# Reshaping a Three-Helix Minibinder on a Hemerythrin-like Domain

The target is a hemerythrin-like domain-containing protein from Pseudomonadota. Every structure and binding outcome described here was computed by a prediction model; none was measured in a laboratory.

Target sequence: MAATDARLINWDDNLTTGVADMDEQHRILVNTLNEANLSLTDETSFEVLEQITRDLLSYALYHFETEEQLMQDSNYAEARPQEAETHLQQHRSFSAKVVEVRNQIKAGNRIPRDDLLSFLNNWLVNHILNTDKKLGAFLTSR

Starting binder, a 64-residue minibinder: SESMLLDKLERFAEAMYKGDYKGARKETDDYFDILRSSDMSEEEKEEMAYTALFAIIKGFLAAN

Predicted starting complex, target first:
Amino acid sequence: MAATDARLINWDDNLTTGVADMDEQHRILVNTLNEANLSLTDETSFEVLEQITRDLLSYALYHFETEEQLMQDSNYAEARPQEAETHLQQHRSFSAKVVEVRNQIKAGNRIPRDDLLSFLNNWLVNHILNTDKKLGAFLTSR
Amino acid sequence: SESMLLDKLERFAEAMYKGDYKGARKETDDYFDILRSSDMSEEEKEEMAYTALFAIIKGFLAAN
């Protein structure tokens, strides 16, 4: 039976914010996540793990930078203070989970190879639908 | 060594907390450079590479 991999994101017009740079970067992130999900197996080598990690991080951080610059250039925090704070906090909360993982390893725990990319897919879709689209609506309504 | 790798994860988290995304990329690059040049077994290198990926994925989950 051919199975659609539930970890793959199908692009849907609902993900479109109306801001070209955001929409282009969201498509790149979706494509990068989909490629990573297809490449990650129990047999994945160090080199492929490094490439998946660097690609995901590079595109995600570039995208955070773009959104924060758009927020700064548009005075989003003055116009929509609660939405701006939520958006920034989502970008910043990344750090707490990294510290949790660091602490697990320091305590002698090891991370089994489970497929966690589905959690990242869910985060990206929710971030776009609930947070990035608010910024996009503000930017296009000016 | 493992302690050097864990230090890079902590520095990465500090950079992310500050919004220093260029610094965060540097700390990840350093993590993989240390890991690649280490005398760990290939299996240990793969485990620590997966640890970095796992940390990044878990970082994204904090939004929920």

## The site and the starting interface

The site is built mostly from target helices. Its nonpolar floor includes the target's F46, L49, L57, L61, F64, F94, V98, V101, L116, L120 and W123. Charged residues surround it: E50, R54 and E65 on one side, R102, R110 and R113 on the other.

The binder has three helices and a short C-terminal loop. In the starting model, F12 and M16 of helix 1, F32 of helix 2, and F54, I56 and I57 of helix 3 met the nonpolar floor, and F60 in the loop reached F64, F94, L120 and W123. Around them, the binder's E10 paired with R102, D29 with R54, R36 with E50, and E47 with R110.

## The start of helix 3 and the C-terminal loop

The first mutant carried E46Q. E46, near the start of helix 3, touched the target's S45 and F46 and formed a salt bridge with R113. The mutant was predicted to rank level with the parent sequence, which was kept. Q46 still touched S45 and F46 but lost the salt bridge, as a neutral side chain must. The binder's neighboring E47 now paired with R113, which may have made up for the loss.

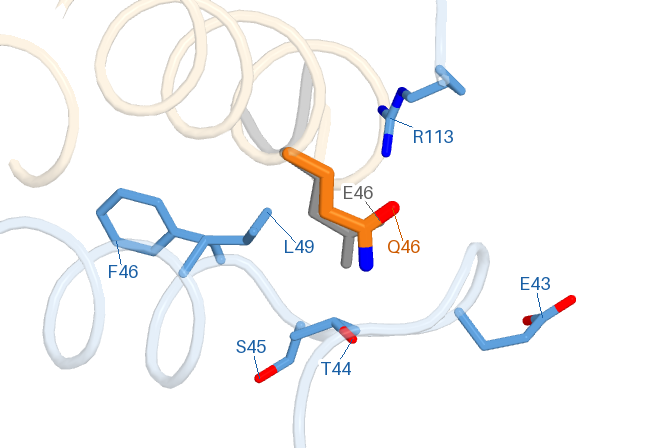
Close-up of E46Q, with the old side chain in gray, the new one in orange and target residues including S45, F46 and R113 in blue. Each close-up shows one of several predicted models, with close polar atoms joined by dashes; the discussion ignores those that don't recur across predictions.

The next edit, A62T, lay in the C-terminal loop, where A62 rested against the target's K97. In the prediction this mutant came out neither ahead nor behind, so the parent sequence stayed. T62 kept K97, added contact with S93 and formed a hydrogen bond to the S93 backbone. The extra polar contact brought no visible gain, perhaps because it sat at the edge of the interface.

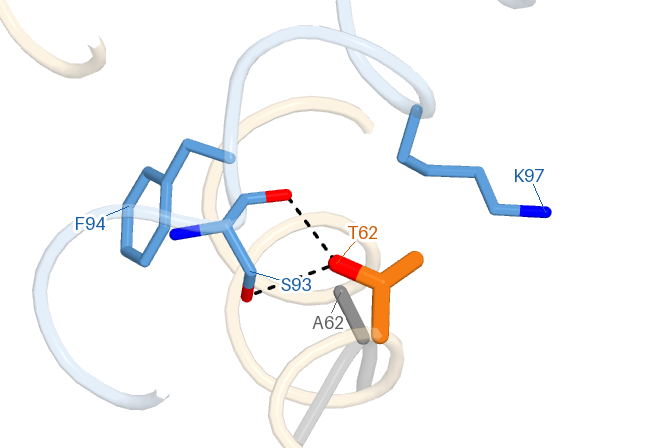
Close-up of A62T beside the target's S93, F94 and K97.

E46D returned to helix 3, shortening the acid that touched S45 and F46 and paired with R113. It too was computed to be about even with the parent sequence, which did not change. D46 kept both contacts and made a hydrogen bond to the backbone of the target's F46, but no longer reached R113. The shorter side chain probably explains the lost pairing.

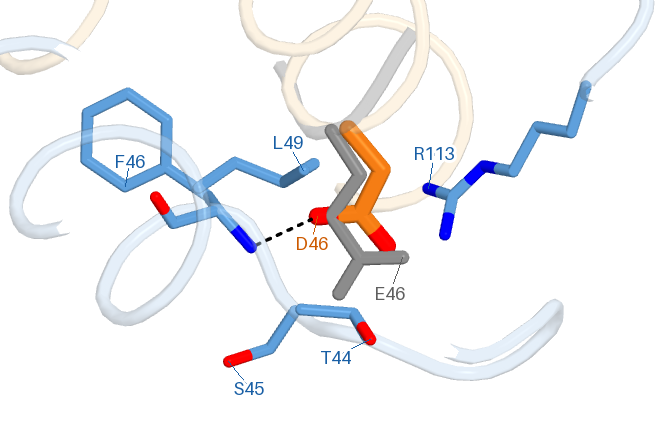
Close-up of E46D near the target's S45, F46 and R113.

## Along helices 1 and 2

Y17 sits in the second half of helix 1, where it only grazed the target's R92 and S95. The edit was Y17W, a larger aromatic. The mutant ranked the same as the parent sequence in the prediction and was not carried forward. The backbone at position 17 gained a hydrogen bond to R92, yet the new ring found no steady packing of its own. Extra aromatic bulk seems to have had little to rest on.

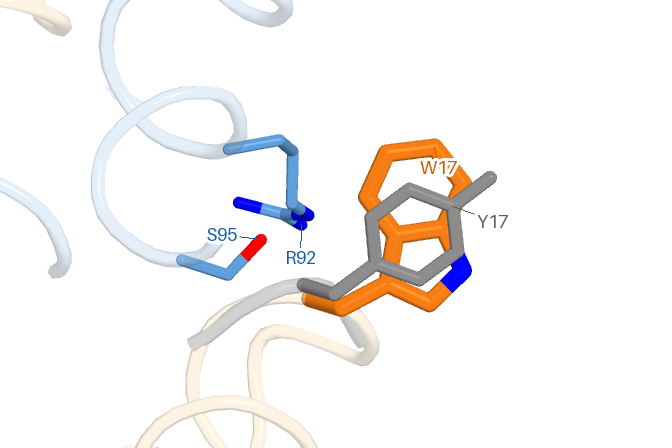
Close-up of Y17W by the target's R92 and S95.

Y21D changed a well-connected residue at the start of helix 2. Y21 packed on the target's L61, F64, E65 and E68, with hydrogen bonds to E68 and R92. Despite all that contact, the mutant was predicted to be on a par with the parent sequence, which was retained. D21 touched only L61 and placed its negative charge close to E65. The contacts alone would suggest a loss, so they do not explain this result.

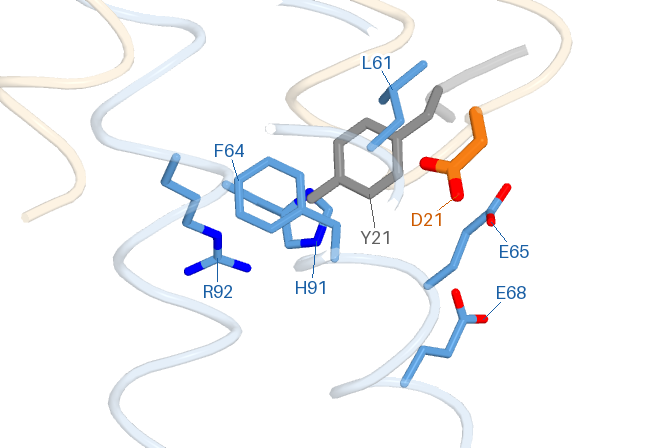
Close-up of Y21D among the target's L61, F64, E65, E68 and R92.

E2P was made at the N-terminal end of helix 1, where E2 came near I105 and R110 without settling on either. No real difference appeared in the predicted ranking, and the parent sequence remained. P2 had no steady contact with the target. Since E2 had contributed little contact, there was probably little to lose.

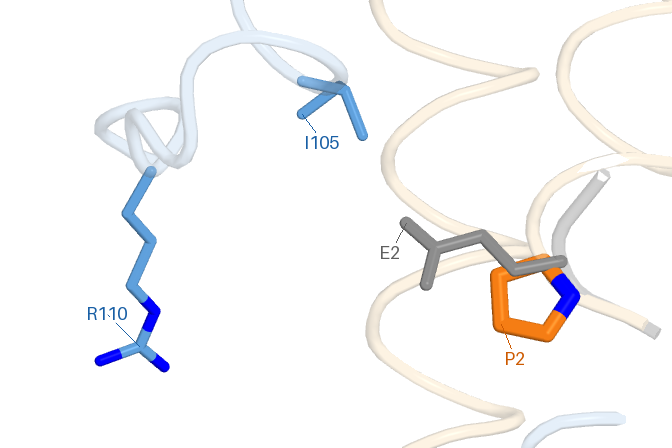
Close-up of E2P near the target's I105 and R110.

Y17L put an aliphatic side chain where Y17 had brushed R92 and S95. This mutant was also computed to be roughly equal to the parent sequence, so Y17 stayed. L17 packed on S95, and the backbone at position 17 bonded to R92. A nonpolar side chain has little to offer a serine, which may be why the added contact did not help.

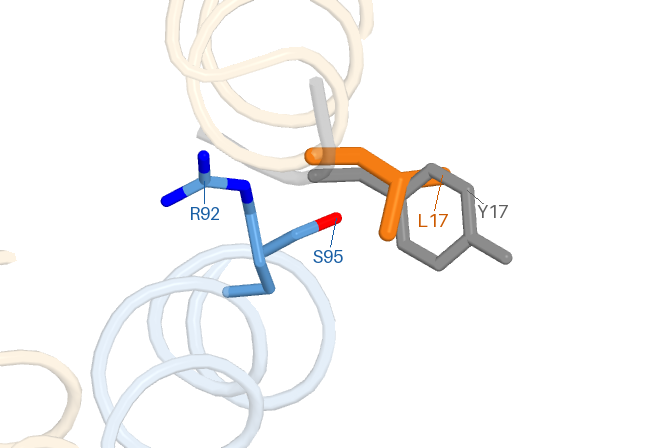
Close-up of Y17L by the target's R92 and S95.

## Helix 3's far end and the helix 1 contact with S95

K58F replaced a lysine near the end of helix 3 that lay loosely by the target's K97 and V101. The mutant came out behind in the prediction, and the parent sequence was kept. F58 merely skimmed K97, while F12 lost V98, and A13 and M16 both lost S95. One likely reason is that a large nonpolar side chain gained no packing to repay the loss of a charged, soluble one.

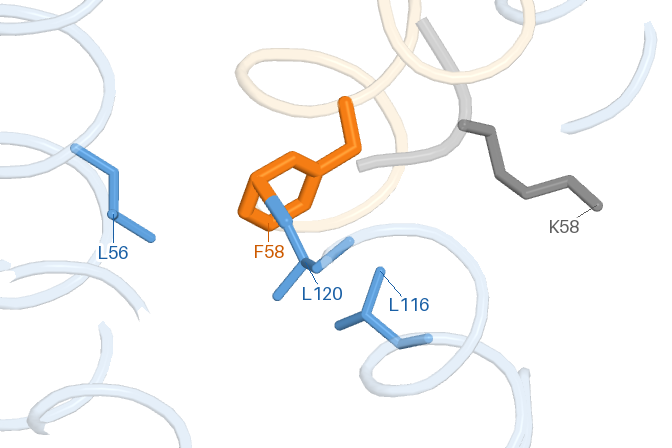
Close-up of K58F, with the target's L56, L116 and L120 drawn.

Y17E placed an acid at the position where Y17 had only grazed R92 and S95. This mutant was predicted to rank higher, and E17 joined the parent sequence. E17 packed on S93 and S95, formed hydrogen bonds to the backbones of F94 and S95, and made another to S95 itself. Several contacts around it shifted, including the loss of F12's contact with V98. Even so, a polar side chain that can hydrogen bond probably suited this polar stretch better than the tyrosine.

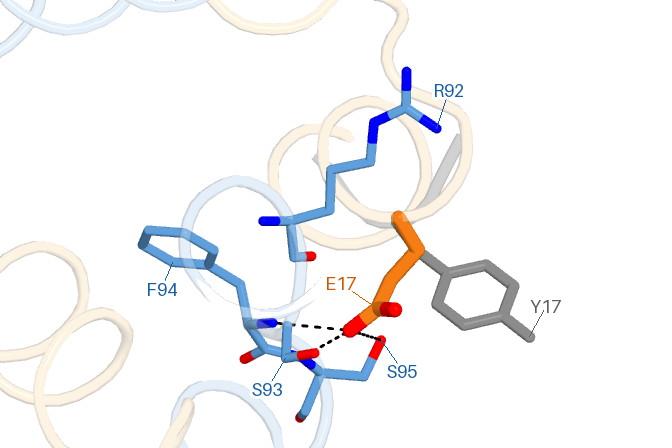
Close-up of Y17E against the target's S93, F94 and S95.

The next mutant carried Y21I on this new parent sequence. Y21 still packed on L61, F64, E65 and E68 and bonded to E68 and R92. The edit was computed to be strongly unfavorable, and Y21 was kept. I21 held on to L61 and E65 but lost F64, E68 and both hydrogen bonds. A purely nonpolar side chain cannot satisfy the charged residues here, whereas D21, though it also lost those bonds, was at least polar. That is a tentative reading, since the two edits were made on different parents.

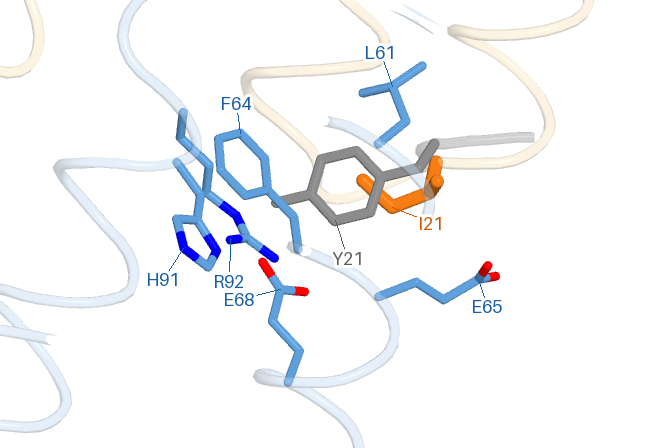
Close-up of Y21I among the target's L61, F64, E65, E68 and R92.

## The loop tip and the faces of helices 2 and 3

A63N lay at the loop's tip, where A63 touched the target's Q90. The mutant finished even with the parent sequence in the prediction, so A63 stayed. N63 packed on Q89, Q90 and S93 and made hydrogen bonds to the backbones of Q90 and S93. As with A62T, new polar contacts in the loop did not translate into a predicted gain; the contacts do not show why.

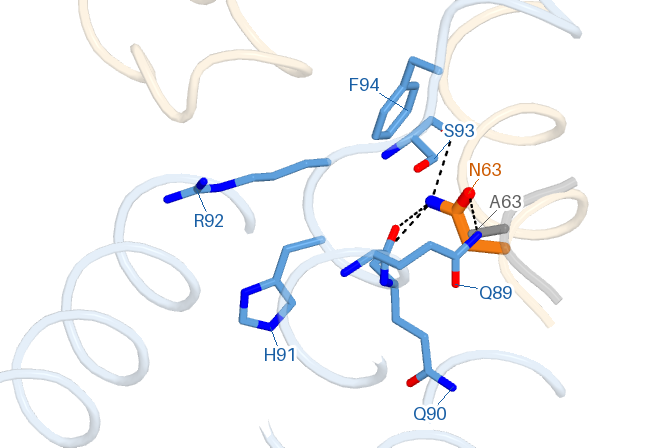
Close-up of A63N near the target's Q89, Q90 and S93.

R36S shortened a residue at the end of helix 2 that packed on the target's F46 and formed a salt bridge with E50. The predicted ranking was essentially unchanged, and the parent sequence kept R36. S36 still touched F46 but, being small and uncharged, could not pair with E50. That salt bridge therefore seems to have added little to the predicted binding.

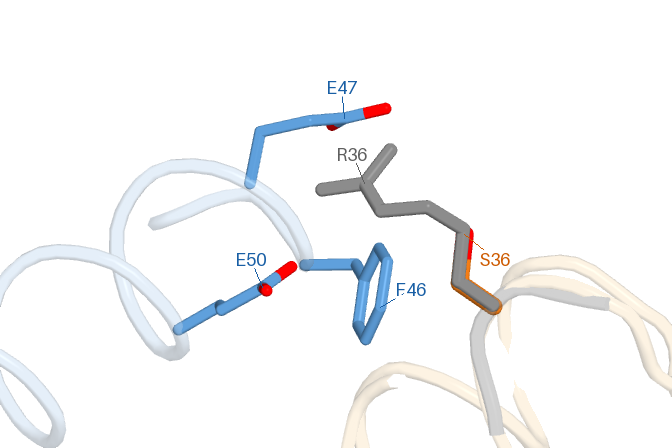
Close-up of R36S by the target's F46 and E50.

A55N introduced a polar side chain midway along helix 3, where A55 packed on the target's V101. The mutant was computed to be about as favorable as the parent sequence, which was left as it was. N55 lay only lightly against F94, A96, V98 and V101, and E17 lost its hydrogen bond to the S95 side chain. Asparagine is still fairly small, which may be why the site tolerated it.

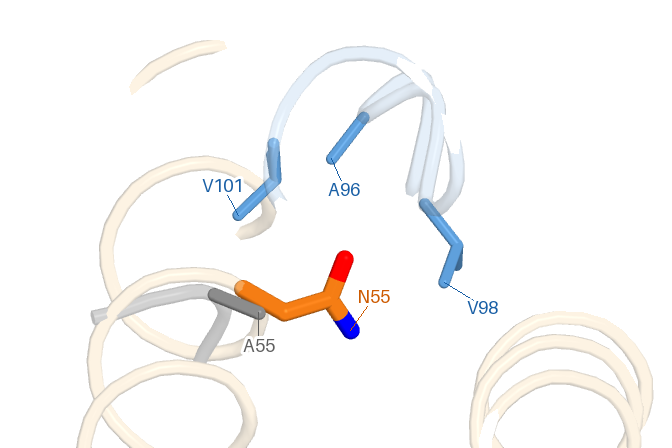
Close-up of A55N facing the target's A96, V98 and V101.

E47L removed an acid from helix 3. In the parent sequence, the binder's E47 formed salt bridges with the target's R110 and R113 and a hydrogen bond to the backbone of I111. The mutant ranked far lower in the prediction, and E47 was retained. L47 kept only a packing contact with R110, while E2 and L6 lost I105 and Y50 lost I111. Leucine cannot answer the positive charge of two arginines, the likeliest reason for the drop.

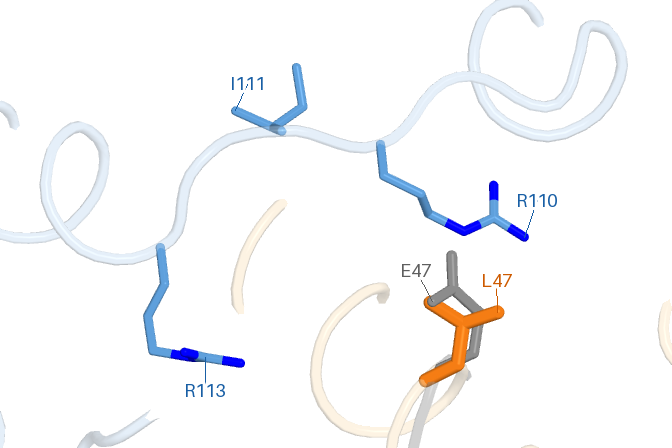
Close-up of E47L beside the target's R110, I111 and R113.

## Helix 2 beside R54, and position 17 again

R25Y was made on helix 2, where R25 had a hydrogen bond to the target's S58. The mutant came out ahead in the prediction, and Y25 entered the parent sequence alongside E17. Y25 packed on L57 and S58 and formed a hydrogen bond to R54. The aromatic ring probably helped by covering nonpolar L57, which the arginine had not touched.

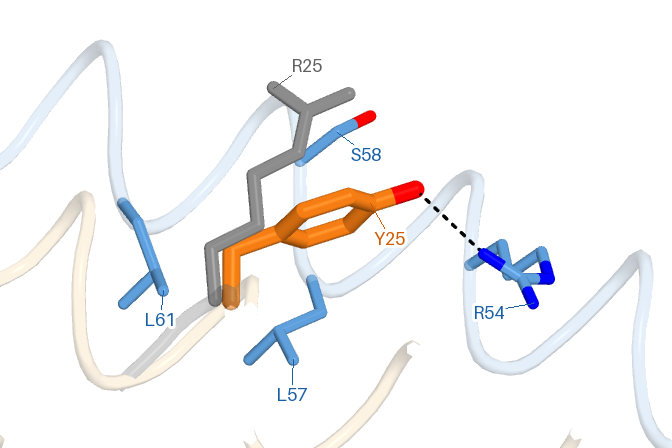
Close-up of R25Y near the target's R54, L57 and S58.

R36Y tested an aromatic at a position where R36 packed on F46, paired with E50 and sat close to the like charge of R54. It was predicted to be unfavorable, and R36 stayed. Y36 packed on F46 and E50 and kept a hydrogen bond to E50. Because R36S had lost the salt bridge without harm, that loss alone is a poor explanation; the bulk of the ring may matter, but the contacts do not settle it.

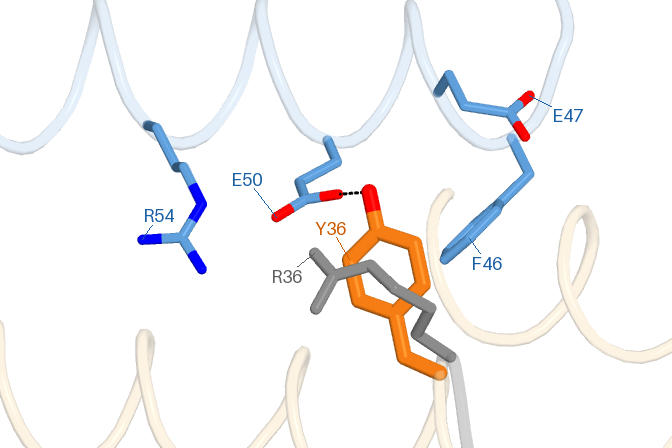
Close-up of R36Y by the target's F46, E50 and R54.

E17Y restored the original tyrosine in place of E17, which packed on S93 and S95 and bonded to S95 and to the backbones of F94 and S95. The mutant ranked lower in the prediction, leaving E17 in place. Y17 again only skimmed R92 and S95, and its hydrogen bonds were gone. This agrees with the earlier Y17E result, now with Y25 present, and supports the value of the acid's polar contacts.

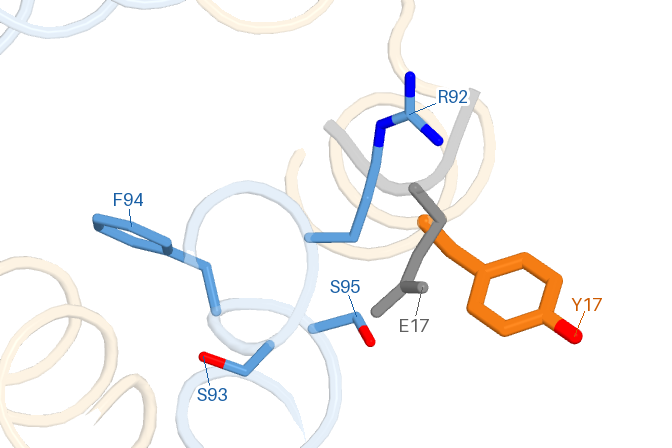
Close-up of E17Y against the target's R92, S93, F94 and S95.

## What this target wants from a binder

The best design overall was the parent sequence carrying Y17E and R25Y, predicted to rank far above the starting binder.

Final binder sequence: SESMLLDKLERFAEAMEKGDYKGAYKETDDYFDILRSSDMSEEEKEEMAYTALFAIIKGFLAAN

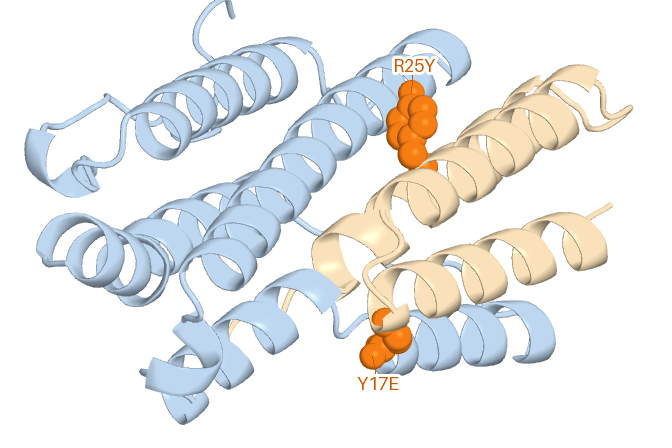
The whole final complex, with the target in pale blue, the binder in pale orange and the side chains changed from the start shown as orange spheres.

At position 17, the predictions favor glutamate facing S93, F94 and S95. Tyrosine ranked below it in both directions of exchange, and tryptophan and leucine did no better than tyrosine. At position 25, they favor tyrosine over arginine, with its ring on L57 and a hydrogen bond to R54.

Position 47 calls for an acid facing R110 and R113; leucine there was computed to be very costly. Position 21 should avoid isoleucine. Tyrosine and aspartate were both accepted, though on different parents, so a polar group may matter more than the amount of contact.

Position 36 tolerated serine but not tyrosine, and phenylalanine at 58 was unfavorable, so added aromatic bulk is best reserved for places where it covers a nonpolar patch. Positions 2, 46, 55, 62 and 63 accepted the edits tried, which makes them poor places to expect large gains from similar changes.

The nonpolar residues F12, M16, F32, F54, I56, I57 and F60 were never varied. Their modelled contacts with the floor of the site argue for keeping them, but no mutant tested that. The broader lesson is that a new contact is not automatically a predicted improvement: its chemistry must suit the target residues it meets.